The target was a DUF6292 domain-containing protein from Pseudonocardiaceae.

Target sequence: MELEQHGPSARGLRHYVQLVREAMGLSGDSSCVQLEPPVNAYLALEGRLSSFPALDVALTWDEENGWALAVEARCCDDLLVLSYLDSGVLPPPRTVARFAAGMLEGTLHQHPEPPRFRSAGSADDLPRQLAAYA

Starting nanobody, numbered sequentially along the chain: QVKLEESGGGLVQAGGSLRLSCAASGRTFGLSVAGWFRQTPGKERELVAAITLSSGTAHYADSVKGRFTISRDNAKSTVYLQMNSLKPEDTAVYYCAAGRRGGVKNYWGPGTQVTVSS

Folding the sequences together gives this model.
């Protein structure tokens, strides 16, 4: 997607990520949105995997693959994806929160293969769906 | 493109050792993190060990701490997993994975079988 910095789709994405953050009970400075294609977002989690308690955990979102849970070997740049959420590119915020909680508890199966819901150049209605969150 | 290839798998008796290698080729510039995953039949693929390629800082699953060592040789674009004191429950297909700096996607190798007999 090509998004304008202050357009309704960009505002919508920021608000959608805020709703996910709030569904997880996280602080306002835990997230970041990048509008350069492929459009993406990052959300730092406070919880830890019981199997790797020394690794930081994050949720990532991108316009092609949707949400993923990843571990950080170093702050925010060095991610290794453990699982994608296979619920479309823009699932409800509570669905993302349940996915993150289940992964941290170890109750969910991992899907480390990207689902490839769309390509960044697709002519579809994702910009409209994002604008509805504005 | 990055291509990852594992080697060093095989059959070993319990208490034995194996060393896995993961060689990266192609556009390896910017790879920043690597890890080993394993998968047993009927179970999920799980992270076993991870390493930051610049610093060599390593992380391990509790089930392998003290027995497995991840390391890297950046000059050869290769990551290793030294597996000591192997147990039958370590039997799995072992997959190498790598992440690029700023990326949100893993590159994967095809996997190598490790079988630990009792």
């Amino acid at each position: 997607m090509e998004l304008e910095q202050h357009g309704p789709s960009a505002r919508g994405l920021r608000h959608y990520v805020q709703l996910v953050r709030e569904a997880m009970g996280l602080s306002g400075d835990s997230s970041c949105v990048q509008l350069e294609p492929p459009v993406n977002a990052y959300l730092a989690l406070e919880g830890r995997l019981s199997s790797f308690p020394a690794l930081d955990v994050a949720l990532t979102w991108d316009e092609e693959n949707g949400w993923a849970l990843a571990v950080e070997a170093r702050c925010c740049d060095d991610l290794l994806v453990l699982s994608y959420l296979d619920s479309g590119v823009l699932p409800p915020p509570r669905t993302v929160a349940r996915f993150a909680a289940g992964m941290l508890e170890g109750t969910l199966h991992q899907h480390p293969e990207p689902p490839r819901f769309r390509s960044a150049g697709s002519a579809d209605d994702l910009p409209r769906q994002l604008a509805a969150y504005a | 493109q990055v291509k990852l290839e594992e080697s060093g798998g095989g059959l070993v008796q319990a208490g034995g050792s194996l060393r896995l290698s993961c060689a990266a080729s192609g556009r390896t510039f910017g790879l920043s993190v690597a890890g080993w995953f394993r998968q047993t039949p009927g179970k999920e693929r799980e992270l076993v060990a991870a390493i930051t390629l610049s610093s060599g800082t390593a992380h391990y699953a509790d089930s392998v701490k003290g027995r497995f060592t991840i390391s890297r040789d950046n000059a050869k674009s290769t990551v290793y997993l030294q597996m000591n004191s192997l147990k039958p429950e370590d039997t799995a297909v072992y997959y190498c994975a790598a992440g690029r700096r700023g990326g949100v996607k893993n590159y994967w190798g095809p996997g190598t079988q490790v079988t630990v007999s009792s």

Every structure and binding outcome here was computed, and nothing was measured.

The predicted outcome for G35I, compared with the parent (the best design so far, here the starting nanobody), was a large loss. This CDR1 glycine had only grazed target L80, and with isoleucine the model found no convincing way to dock the binder. There may have been no room for a branched side chain.

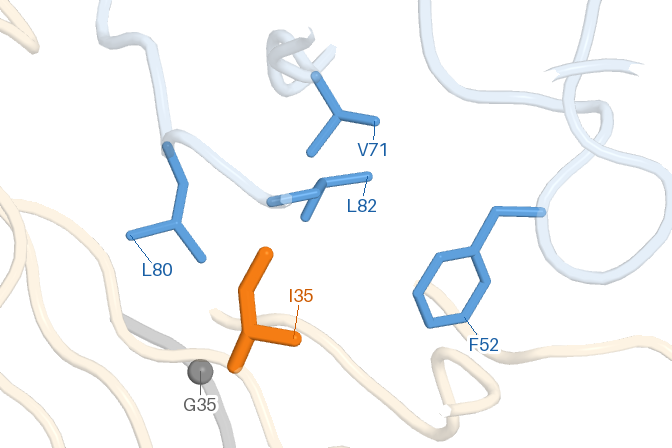
G35I near target F52, V71, L80 and L82, with the old side chain in gray, the new one in orange and target residues in blue. The close-ups each come from a single predicted structure, whose polar contacts are dashed; the text counts only contacts that most of the models share.

With R101P in CDR3, predicted affinity rose. Proline, like arginine, only brushed target D77 and D78. Elsewhere, binder V33 settled against target L80 and binder R100 formed a backbone hydrogen bond with target L79, while binder E44 lost its packing on target H109. Proline restricts the backbone and may have favored a useful loop shape. This candidate became the parent.

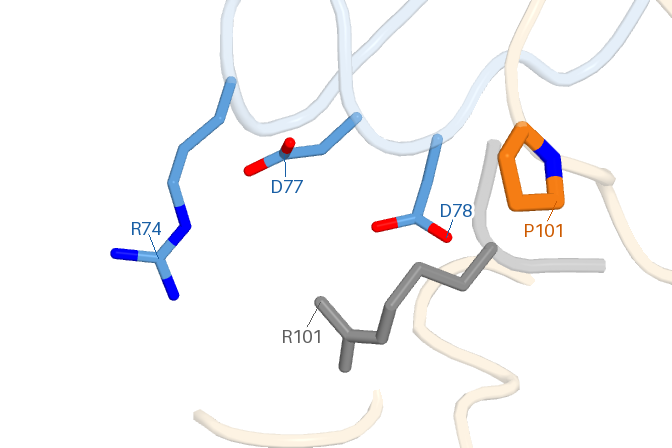
R101P beside target R74, D77 and D78.

G35F and A97V modified the binder together, and its predicted affinity fell sharply. Both original residues, in CDR1 and CDR3 respectively, had lightly touched target L80. The enlarged pair gave no reliable complex, which suggested crowding, though neither substitution could be blamed individually.

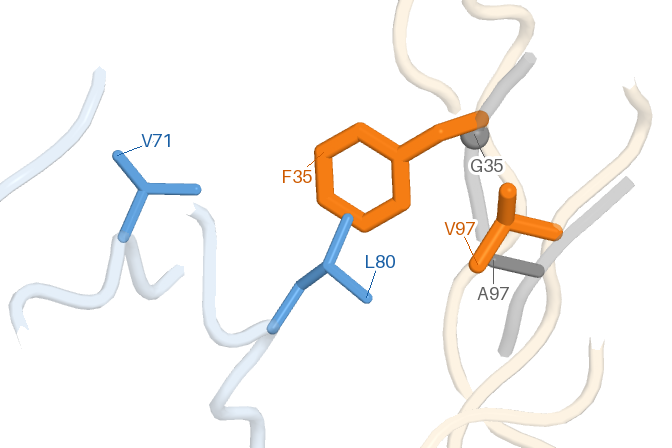
G35F and A97V with target V71 and L80.

The computed result for H59L in CDR2 was a large loss. Histidine had rested against target A54 and L55, but the leucine candidate could not be placed with confidence. Although that patch is nonpolar, hydrophobicity alone did not appear to satisfy it.

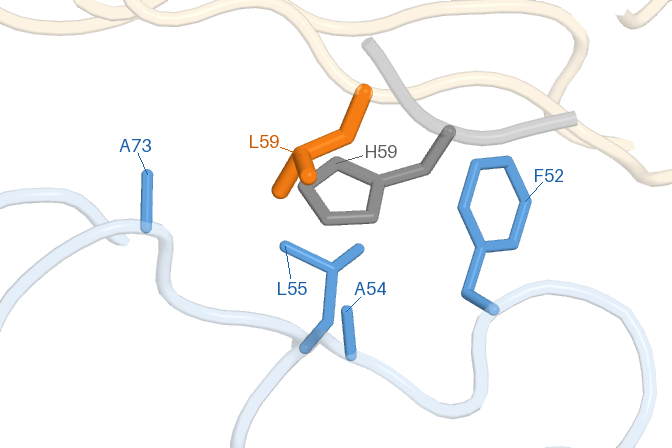
H59L near target F52, A54, L55 and A73.

With P101G, modelled affinity fell. Where proline had skimmed target D77 and D78, glycine made a backbone hydrogen bond to D77, as did binder G102, and binder V104 reached target D62. However, the backbone bond from binder R100 to target L79 disappeared. A run of three glycines may have left CDR3 too flexible for the new contacts to pay off.

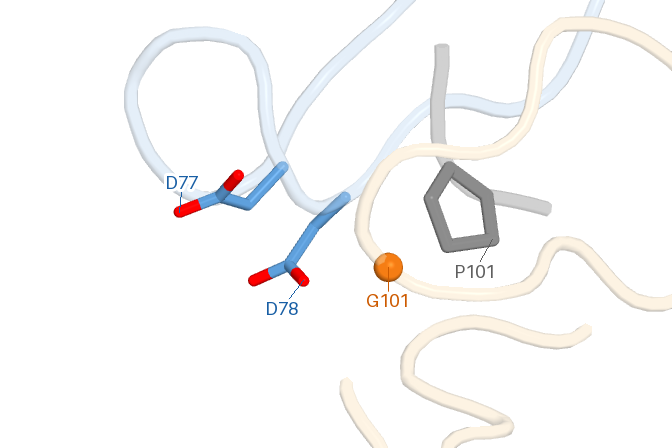
P101G beside target D77 and D78.

R100L altered the neighboring CDR3 position, and predicted affinity dropped. Arginine's backbone bond to target L79 gave way to leucine's faint contact with target D78. Binder V33 shifted from target D78 to A73, binder V104 met target D62, and binder K105 moved away from the like charge of target R116. Any benefit seemingly failed to offset the lost bond and the removal of a positive charge near an acidic loop.

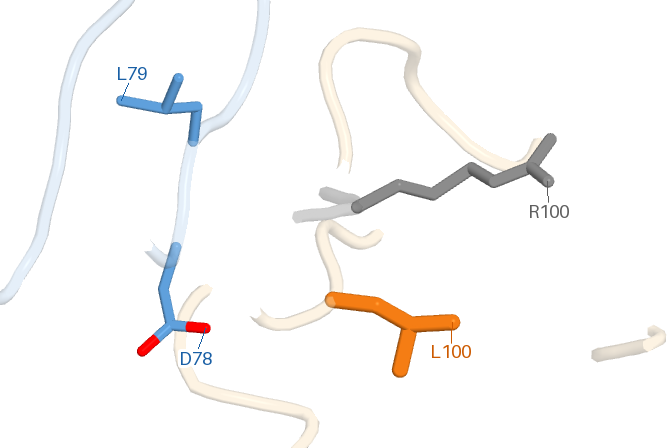
R100L with target D78 and L79.

For H59V with P101H, the predicted outcome was a large loss. The parent's histidine had packed against target A54 and L55 and its proline had grazed D77 and D78, but this candidate had no dependable binding mode. That echoed H59L, although the second substitution left the cause uncertain.

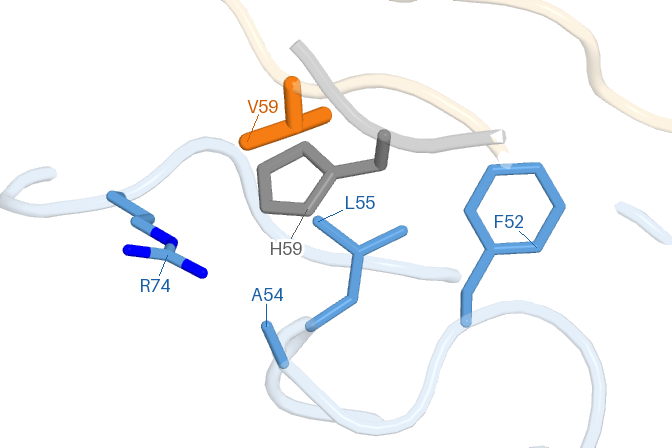
H59V near target F52, A54, L55 and R74.

With V104F in CDR3, predicted affinity increased. Valine had made no lasting contact, whereas phenylalanine lay against target N40 and its backbone hydrogen-bonded to target Y84. Binder V33 also gained packing on target L79, while binder R100 lost its backbone bond there. The larger side chain probably anchored the loop on previously unused surface, and this candidate became the parent.

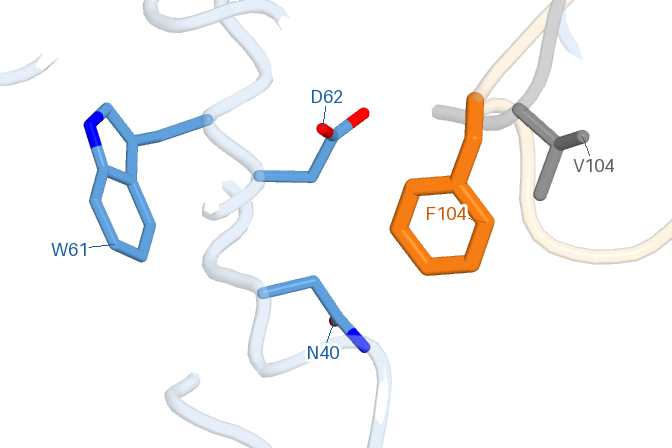
V104F near target N40, W61 and D62.

P101L and G103L changed CDR3 together, and computed affinity fell steeply. Leucine 101 packed against target D77, where proline had just brushed D78, but leucine 103 lost glycine's light contact with target L79 and V81. These small shifts did not explain so large a loss. The loop may have needed a backbone shape that glycine adopts easily.

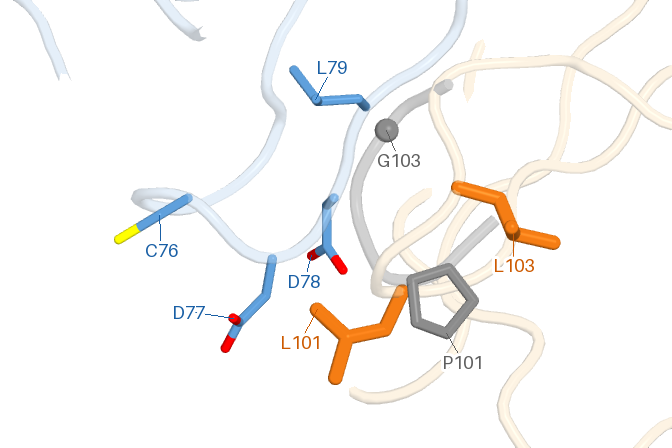
P101L and G103L with target C76, D77, D78 and L79.

The predicted outcome for G99A in CDR3 was a gain. Glycine had grazed target D78, L79 and L80, and alanine still grazed the two leucines. The bigger changes lay elsewhere: framework E44 gained packing and a hydrogen bond with target H109, plus a bond to the backbone of target Q110. Meanwhile binder S32 lost contacts with target D78, and binder V33 with target L79. The added methyl may have steadied the loop and adjusted how the binder sat. This candidate became the parent.

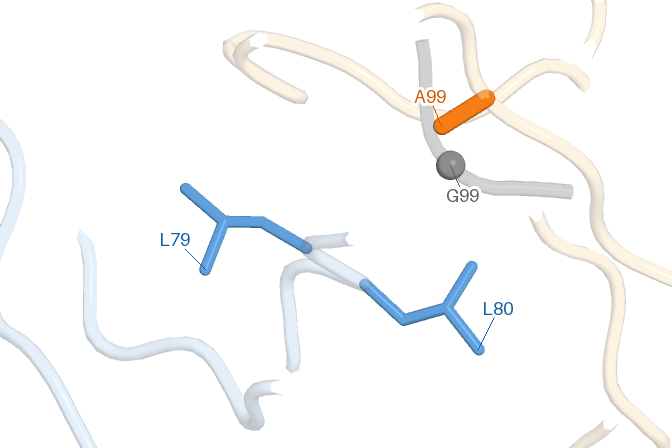
G99A beside target L79 and L80.

With N106P in CDR3, predicted affinity plunged. Asparagine had packed against target L80 and V81 and hydrogen-bonded to the V81 backbone. Proline has no hydrogen to donate to such a bond and constrains the chain, either of which could explain why no credible complex emerged.

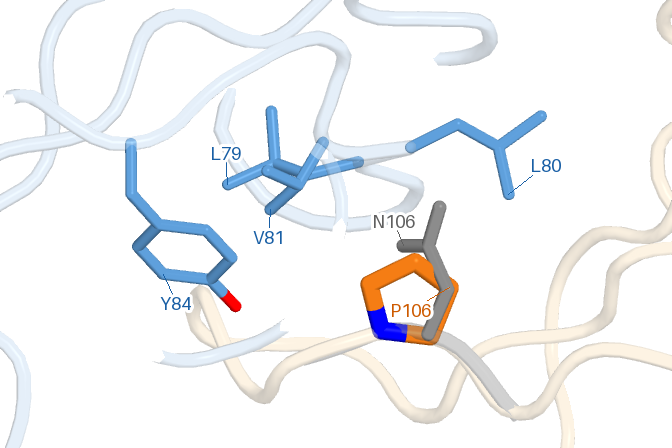
N106P laid onto the parent's pose, with target L79, L80, V81 and Y84.

T57I and H59K modified CDR2, and modelled affinity rose. Position 57 made no stable contact before or after. Lysine 59 kept the packing on target F52 and L55 that histidine made in this parent and added A54, plausibly by laying its long carbon chain across the patch with its charge exposed. Binder V33, T52 and F104 also gained packing on target A73, R74 and L79, respectively. Neither substitution was tested alone, and both passed into the new parent.

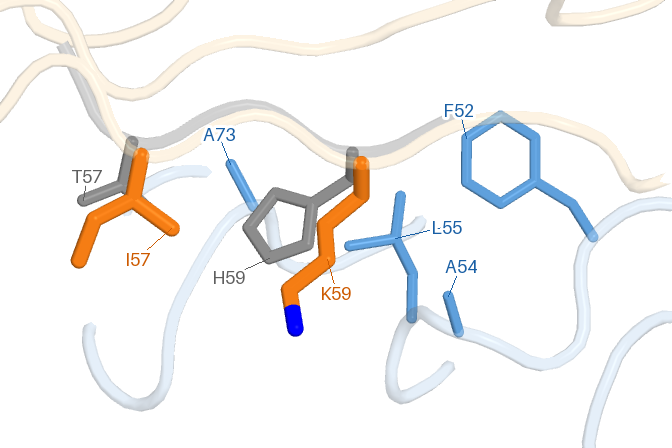
H59K and T57I with target F52, A54, L55 and A73.

The computed result for S55N in CDR2 was a wash. Asparagine, like serine, only brushed target R74, and binder T52 lost its packing on that arginine. One neutral polar side chain seemed as good as the other, so the parent was kept.

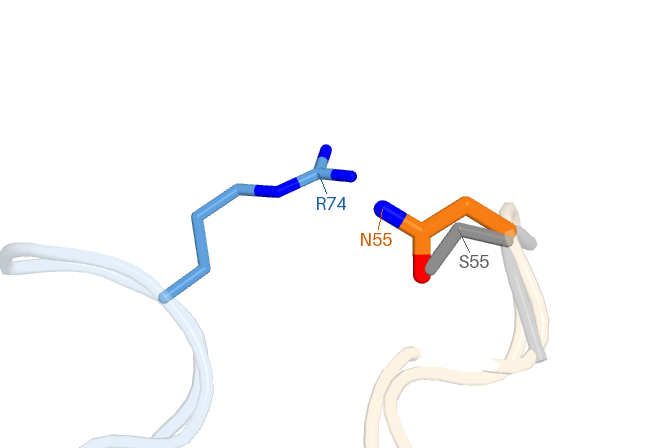
S55N beside target R74.

With A99L and G102A in CDR3, predicted affinity fell sharply. Alanine 99 had sat lightly against target L79 and L80, and glycine 102 had made a backbone hydrogen bond with target D77. The candidate could not be docked reliably. Leucine may have been too bulky, or alanine may have distorted the turn.

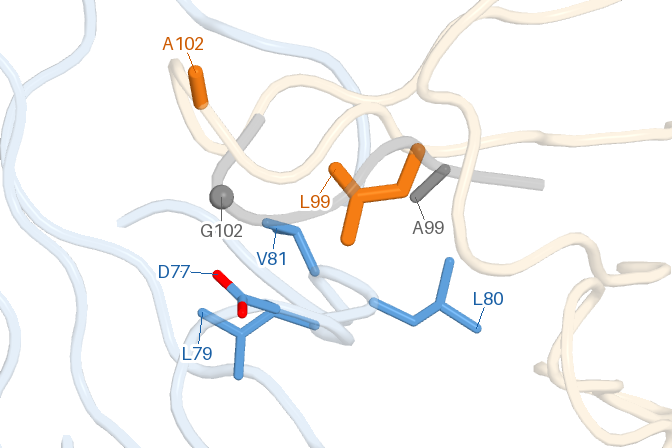
A99L and G102A with target D77, L79, L80 and V81.

S55G and F104L changed the binder together, and its predicted affinity held steady. Glycine gave up serine's faint contact with target R74. Leucine traded phenylalanine's packing on target N40, T60 and L79 for target D62, but kept the backbone bond to Y84. Binder V33 lost target A73. An aromatic ring at 104 therefore seemed optional, though the parent stayed.

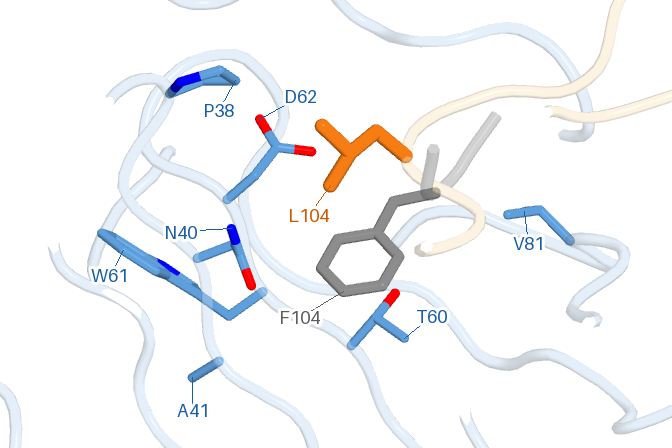
F104L among target N40, T60, W61, D62 and V81.

For G35V with A97I, the predicted outcome was a large loss. Two small residues that had just reached target L80 became branched ones, and no trustworthy complex resulted. Every candidate that enlarged position 35 had fared this way, pointing to a tight space.

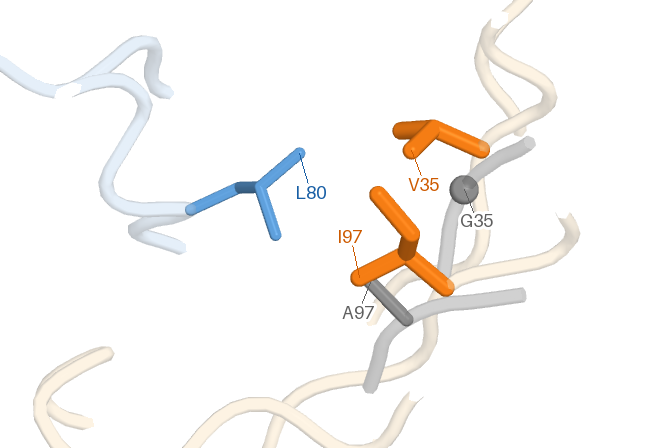
G35V and A97I beside target L80.

With S55D and P101R, predicted affinity rose. Aspartate turned serine's glancing contact with target R74 into a salt bridge. Arginine, restored at 101, packed against target D77 and formed a salt bridge with D78, both of which proline had only skimmed. Each new charge faced an opposite one, though this candidate could not separate their contributions. It became the parent.

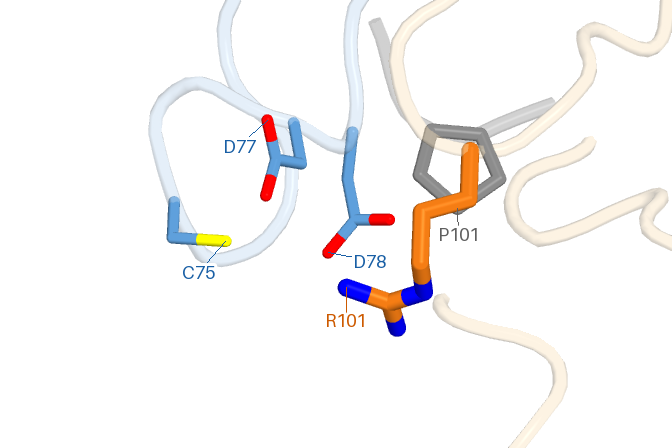
P101R near target C75, D77 and D78.

R101I modified that CDR3 position again, and computed affinity held steady. Isoleucine lost the salt bridge to target D78 and only grazed D77. That bridge thus appeared dispensable, hinting that binder D55 accounted for more of the preceding gain. The parent was retained.

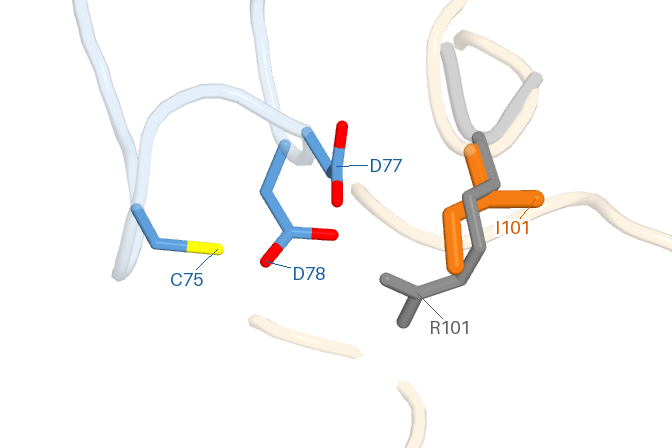
R101I near target C75, D77 and D78.

The best design overall carried S55D, T57I, H59K, G99A and V104F, with position 101 back at its original arginine. It had a confidently modelled interface and was predicted to bind far better than the starting nanobody.

Final sequence: QVKLEESGGGLVQAGGSLRLSCAASGRTFGLSVAGWFRQTPGKERELVAAITLSDGIAKYADSVKGRFTISRDNAKSTVYLQMNSLKPEDTAVYYCAAARRGGFKNYWGPGTQVTVSS

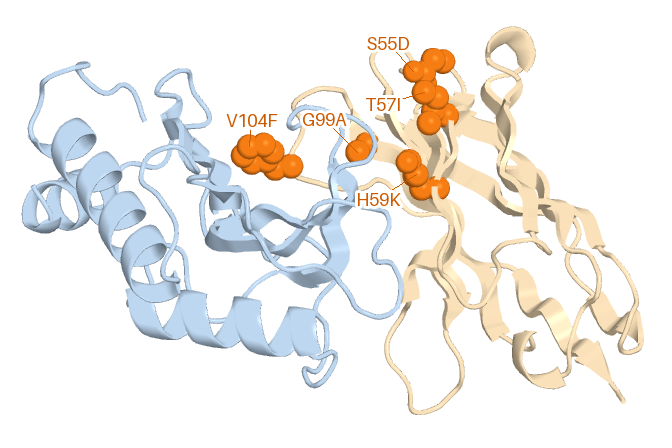
The final complex, with the target in pale blue, the binder in pale orange and side chains that differ from the start as orange spheres.

The predictions favored a binder that fitted closely along the target's L79 to L82 strand. On the binder, V33 and F37 supplied nonpolar packing there, while N106 both packed and hydrogen-bonded to the target backbone. Small residues suited the nearby positions: glycine at 35, and alanine at 97 and 99. Position 104 did well with a large hydrophobic side chain, phenylalanine or apparently leucine, and a backbone bond to target Y84.

Around that core, the favored design laid framework L47 and A61 and the long, polar-tipped K59 against target F52. It set an acid at 55 opposite target R74 and used E44 to hydrogen-bond with target H109 and Q110. Near the target's acidic D77 and D78, arginine was preferred to leucine at binder position 100, while 101 accepted arginine, proline or isoleucine, depending on the parent.

The predictions argued against bulk at binder position 35, leucine at 59 or 100, glycine at 101 and proline at 106. Valine at 59, larger residues at 97 and 99, and replacing the glycines at 102 and 103 also looked risky, although those substitutions were only tried in pairs.